Q: The target is Immunity protein 43 domain-containing protein, from Enterobacterales.

Target sequence: MGFYYLSSMEWNGDLISFPDSKGRLFDFFIQDKGDGLFLQYTKPKGIAQENFSVERMKNADYLPAVTGIPIFSVRAKKILEMRIPGKINFYECVIDCKGNDNIFFMGKVNDYLPLISQSESLFRKLSDNRDVIFKPFFDYKEPFFIARDNTYRNYLVVSEEFVKICKEENIRMIDFLSC

Starting minibinder: SKEERVRAELALGAGLLREAKDALEHFLANDAGDQAKVKRFVKFLRQDLSWIADRIQKHLDSPN

In silico complex, binder last:
């Protein structure tokens, strides 16, 4: 079974930052904490890096974010809602690109699965005796589309079937790195 | 430093409070008179203020 990280063909690294709401977004989208009610009354504003063009932003279906929250166009949102219903909840945000506001959708992944093998992964201890992953080993036997690891929730991976869907639907500016 | 981290959290909190104020002004301008909507907005305000306060307190209580 194949496991893939999400990446971007058009950008080397993280493109979008959320400087004013990072902590609340991390708690809700990554740690699965809270009910996200603030998203009904406030709209997070992300900022694209300076060298990303307005035209490429307009044509993008996927944008990588510093916080590790996948960001999708309205087109990609609709496709994923149709093809993998119930796997991602989408929340509107505004992305500033060179002073121009663009509507995109932050994806909250609903599946938290035991993807990372505790016994086969390599860990490194920090000075405060906390373990961090040095080299993860992914070992999960059931079908899935897109999931975060249940223990190390900053790890988001997709399956071969998710990759196939993205290619079939021509989702733009998304790439996949084999784990 | 601890003082610099607490100051940063206060500044972030000020920004979030401005967003909450803007949300309240928008809610008032669109006054639906809907009690259920008002109750949900109050829930948002309580959560938002608690999150801000708890985060500042956590940094205040942390060592160095």
């Amino acid at each position: 079974m194949g496991f893939y990280y999400l990446s971007s063909m058009e950008w080397n690294g993280d493109l979008i930052s959320f400087p004013d709401s990072k902590g609340r977004l991390f708690d809700f989208f990554i740690q699965d904490k809270g009910d996200g009610l603030f998203l009904q009354y406030t709209k997070p504003k992300g900022i694209a890096q300076e060298n990303f063009s307005v035209e490429r932003m307009k044509n993008a279906d996927y944008l990588p974010a510093v916080t590790g929250i996948p960001i999708f166009s309205v087109r990609a949102k609709k496709i994923l809602e149709m093809r993998i219903p119930g796997k991602i909840n989408f929340y509107e945000c505004v992305i500033d690109c060179k002073g121009n506001d663009n509507i995109f959708f932050m994806g909250k992944v609903n599946d938290y699965l035991p993807l990372i093998s505790q016994s086969e992964s390599l860990f490194r201890k920090l000075s405060d005796n906390r373990d961090v992953i040095f080299k993860p080993f992914f070992d999960y036997k059931e079908p899935f589309f897109i999931a975060r690891d249940n223990t190390y929730r900053n790890y988001l991976v997709v399956s071969e079937e998710f990759v196939k869907i993205c290619k079939e639907e021509n989702i733009r500016m998304i790439d996949f790195l084999s784990c | 430093s601890k003082e610099e981290r607490v100051r940063a959290e206060l500044a972030l909190g000020a920004g979030l409070l401005r967003e909450a104020k803007d949300a309240l002004e928008h809610f008032l301008a669109n006054d639906a008179g809907d009690q259920a909507k008002v109750k949900r907005f109050v829930k948002f305000l309580r959560q938002d203020l608690s999150w801000i306060a708890d985060r500042i307190q956590k940094h205040l209580d942390s060592p160095n």

A: All structures and binding outcomes here are computational predictions, not experimental measurements.

Q: Binder E19, on helix 1, forms a salt bridge with target R24. Would E19→I be considered affinity-maturing?

A: No, it erodes predicted affinity, so the starting design remains the current lead. No reliable pose emerges, but isoleucine's inability to pair with arginine's charge may explain the loss.

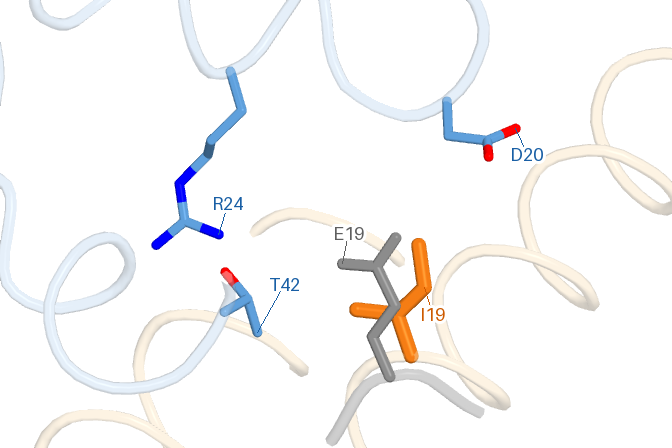
E19→I near target D20, R24 and T42, with the old side chain gray, the new one orange and target residues blue. Dashes in these pictures mark polar contacts in a single prediction; only those that persist from model to model count as bonds in the text.

Q: Binder E19 and D48 both form salt bridges with target R24, while binder K37 grazes target Y41. Gain, loss or no change from E19→Y + K37→F + D48→Y?

A: A large predicted loss, with uncertain placement. Two bulky rings may crowd target R24, though no single mutation can be blamed.

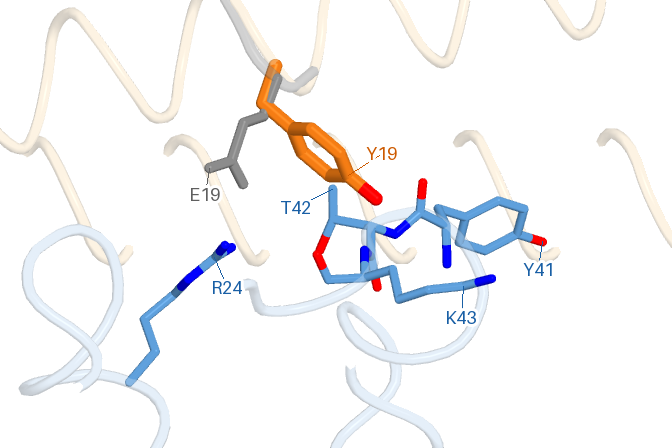
E19→Y, overlaid on the earlier pose, near target R24, Y41 and T42.

Q: Binder W51, on helix 2, rests against target G23 and R24 and hydrogen-bonds to D27. Binder L12 skims target P19 and D20, as binder K37 does target Y41. Judge L12→E + K37→V + W51→G: does binding drop?

A: Yes, predicted binding drops sharply, leaving no dependable pose. Glycine removes the ring and may loosen the helix, but the other mutations could contribute.

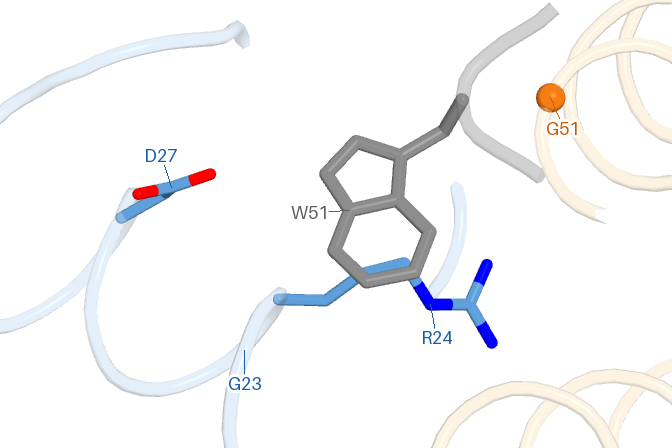
W51→G beside target G23, R24 and D27.

Q: Binder K43 pairs with target D35 and leans on L37. Binder L12 brushes target P19 and D20, and binder D48 pairs with target R24. Is L12→F + K43→R + D48→A a stronger binder?

A: No, it is predicted to be far weaker, and its contacts are unresolved. Alanine cannot offer target R24 a polar partner, one possible cause among three mutations.

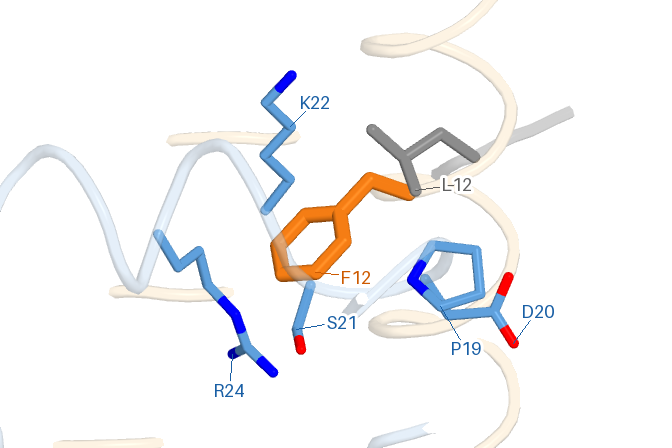
L12→F, overlaid on the earlier pose, near target P19, D20 and R24.

Q: Binder F44 nestles among target L37, F38, Y41 and T42. How does binding shift, if at all, with F44→Y?

A: It shifts far downward in the prediction. The pose is uncertain, but the added hydroxyl probably fits poorly in this largely nonpolar pocket.

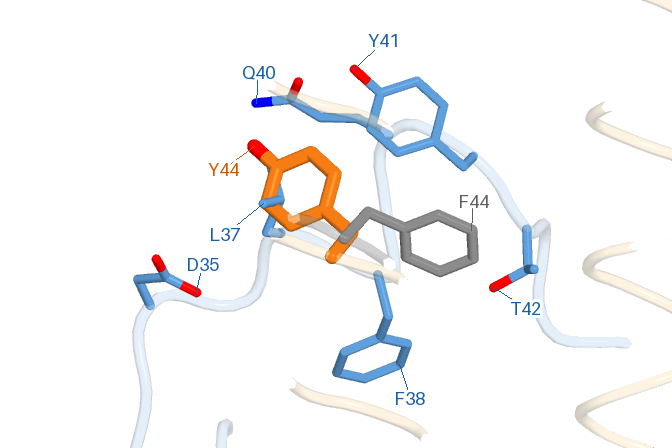
F44→Y, overlaid on the earlier pose, among target L37, F38, Y41 and T42.

Q: Binder R40 lies against target L37 and Y41. Does R40→P make a better or a worse binder?

A: A much worse one, as modelled, with no trustworthy pose. Proline lacks the backbone hydrogen that a helix uses for bonding, so it likely distorts helix 2.

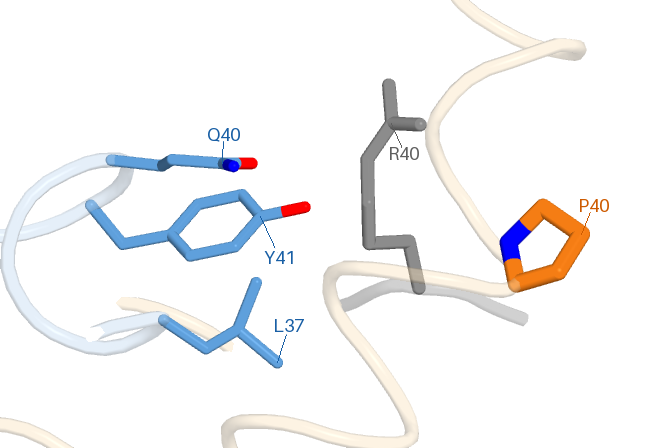
R40→P, overlaid on the earlier pose, near target L37, Q40 and Y41.

Q: Binder Q47 hydrogen-bonds to target D35 and touches L37. Would Q47→R mature affinity?

A: No, it severely erodes predicted affinity, and placement is unclear. Although arginine could pair with aspartate, it may be too long for this spot.

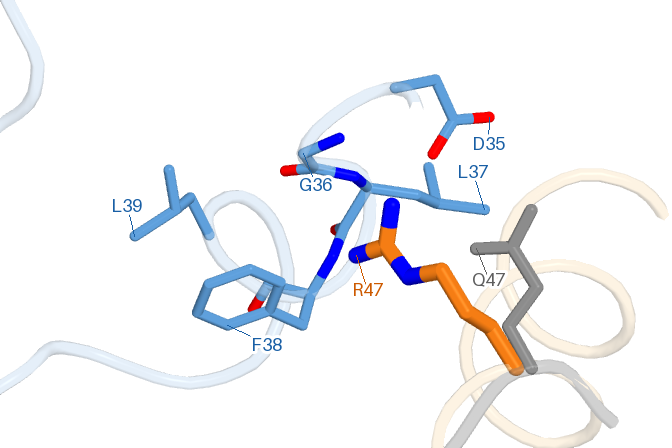
Q47→R, overlaid on the earlier pose, near target D35, L37 and F38.

Q: Binder F41 presses against target Y41, which binder K37 only grazes, and binder E19 pairs with target R24. Gain, loss or no change from E19→Y + K37→I + F41→I?

A: A large computed loss, without a reliable pose. Giving up both a charge pair and an aromatic contact plausibly explains it, though their shares are unknown.

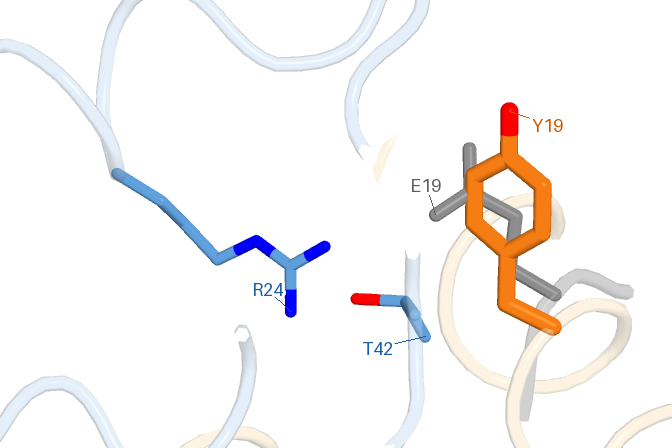
E19→Y, overlaid on the earlier pose, near target R24 and T42.

Q: Return to binder Q47, which contacts target D35 and L37. Judge Q47→Y: does binding drop?

A: Yes, it is predicted to drop, though less than with arginine. Contacts are uncertain, but both results suggest that glutamine's size and hydrogen bonding suit this site.

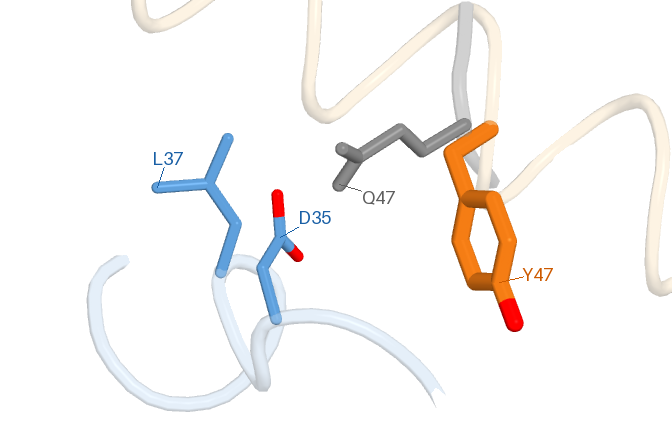
Q47→Y beside target D35 and L37.

Q: Binder F41 sits against target Y41. Is the F41→V variant a stronger binder?

A: No, it is expected to be far weaker. No firm pose emerges; valine probably cannot match the ring's reach, and it is less suited to helices.

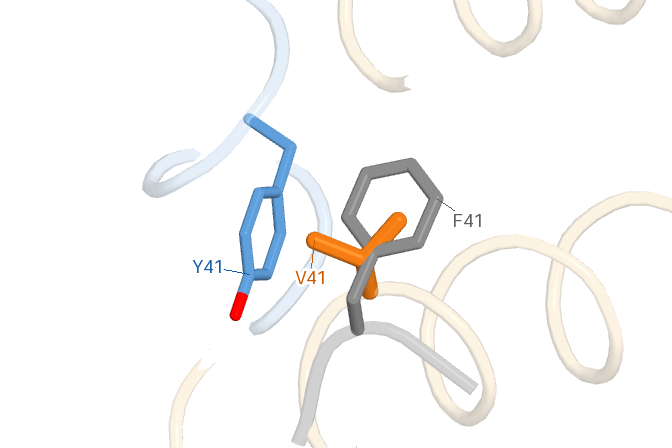
F41→V, overlaid on the earlier pose, beside target Y41.

Q: Binder W51 covers target G23 and R24 and hydrogen-bonds to D27. How does binding shift, if at all, with W51→Y?

A: Predicted binding shifts upward, making this the current lead. Tyrosine contacts target D20, G23 and R24, hydrogen-bonding to D20 and the R24 backbone. Binder R55 gains a salt bridge to target D20. Meanwhile, binder L16 and E19 lose their contacts with target R24, and binder R40 leaves target Y41. The smaller ring and its hydroxyl may allow a fit that outweighs those losses.

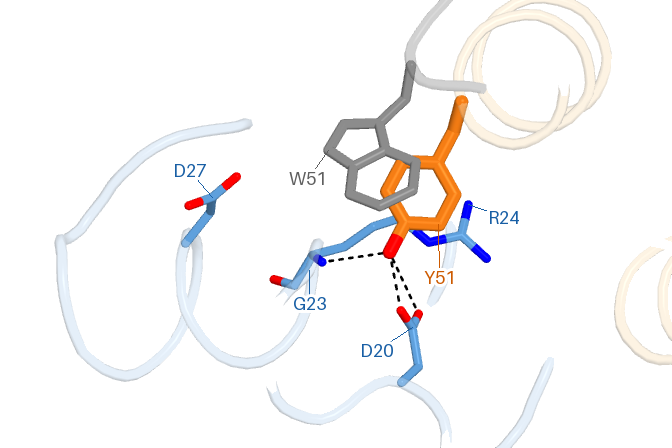
W51→Y among target D20, G23, R24 and D27.

Q: Binder D48 forms a salt bridge with target R24. Does D48→T make the current lead better or worse?

A: Better, by prediction, and the mutation is kept. Threonine hydrogen-bonds to target R24, suggesting that a small polar group serves here without a charge.

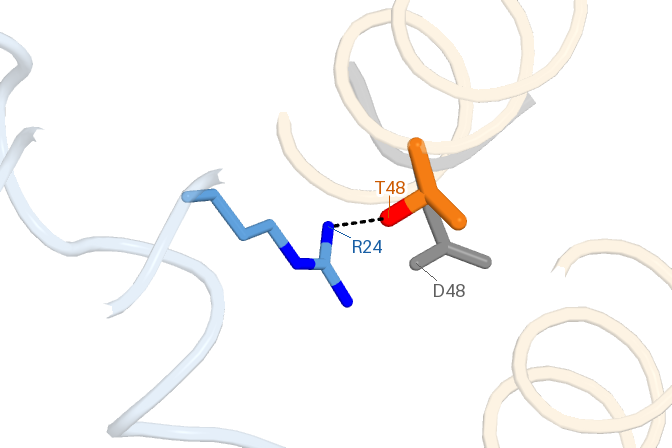
D48→T beside target R24.

Q: Binder R40 now touches target L37, while binder G15 and H59 make no lasting target contact. Would G15→F + R40→V + H59→A be an affinity-maturing step?

A: Yes, it matures predicted affinity, and all three join the current lead. Binder F15 lies against target P19 and D20, binder V40 meets target L37 and Y41, and binder A59 still lacks steady contact. Binder E19 regains its salt bridge to target R24 and touches T42, while binder F41 adds a backbone hydrogen bond to target Y41. Broader nonpolar packing probably helps, but no mutation is isolated.

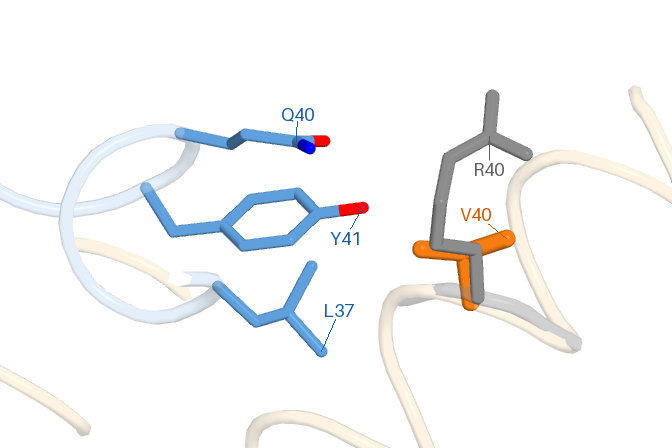
R40→V near target L37, Q40 and Y41.

Q: Binder Y51 now lies along target G23, R24 and D27, hydrogen-bonding to D27 and the backbone of the other two. Binder F15 covers target P19 and D20, and binder K37 skims target Y41. Gain, loss or no change from F15→T + K37→M + Y51→D?

A: A large predicted loss, so the current lead stands. Binder T15 has no steady contact, and M37 and D51 merely brush target Y41 and R24, respectively. Binder E19 leaves target T42, and binder F41 loses its backbone hydrogen bond. Removing two rings likely costs packing, and aspartate may be repelled by target D27, though these effects cannot be separated.

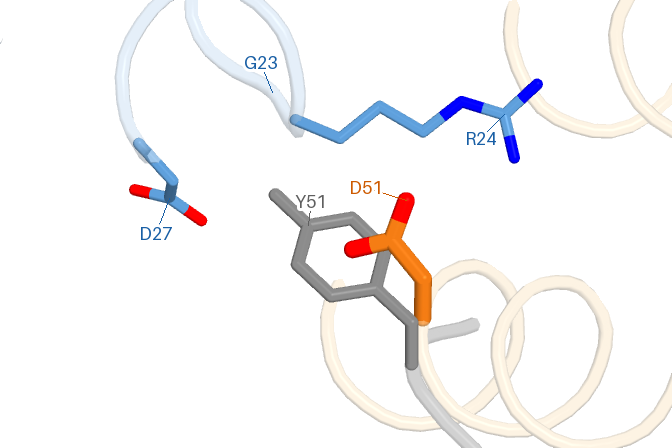
Y51→D beside target G23, R24 and D27.

Q: Binder F44 still contacts target L37, F38, Y41 and T42. Judge F44→V: does binding drop?

A: Yes, modelled binding drops steeply, and the mutation is discarded. Valine keeps three of those contacts but misses target T42. Binder V40 and Q47 lose target L37 and binder F41 loses its backbone hydrogen bond, although binder F27 reaches target Y41. Valine probably underfills the pocket and unsettles its neighbours.

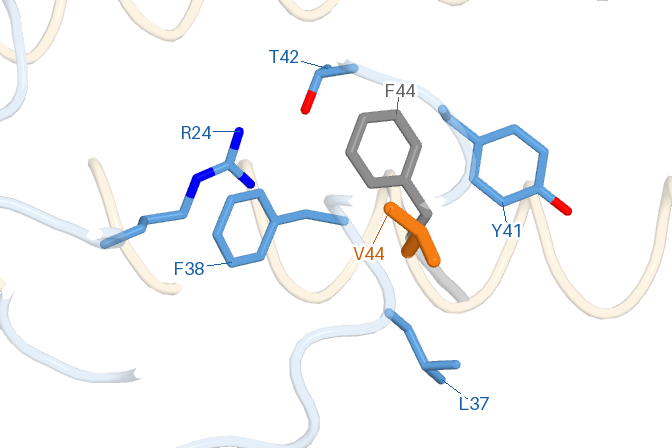
F44→V among target L37, F38, Y41 and T42.

Q: Which design is best overall?

A: The one carrying G15→F + R40→V + D48→T + W51→Y + H59→A. It is predicted to bind far better than the start, with a confidently modelled interface.

Final sequence: SKEERVRAELALGAFLLREAKDALEHFLANDAGDQAKVKVFVKFLRQTLSYIADRIQKALDSPN

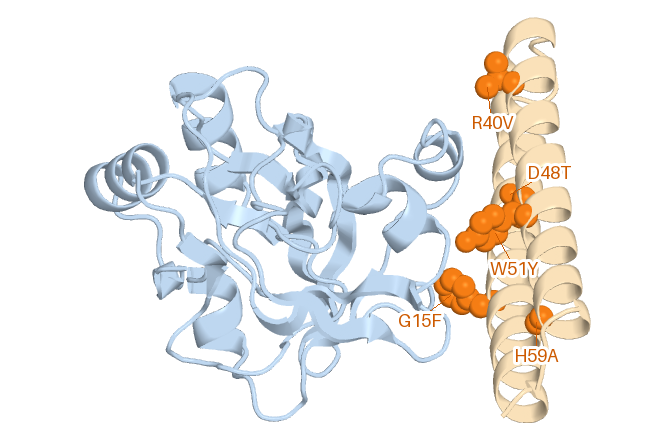
The final complex, with the target pale blue, the binder pale orange and side chains that differ from the start as orange spheres.

Q: What does this target want from a binder?

A: The predictions favor nonpolar packing against target L37, F38 and Y41, supplied by binder F41 and F44, with V40 alongside. At that patch's edge, target D35 takes a positive charge from binder K43 and a hydrogen bond from binder Q47.

Around target R24, they favor tyrosine at binder position 51, the small polar threonine at 48 and glutamate at 19. Binder F15 extends the interface over target P19 and D20, though its benefit, like that of binder V40, appears only in combination.

In the binder, the predictions argue against tyrosine or valine at 44, valine at 41, larger side chains at 47, proline at 40 and, less directly, losing the ring at 51.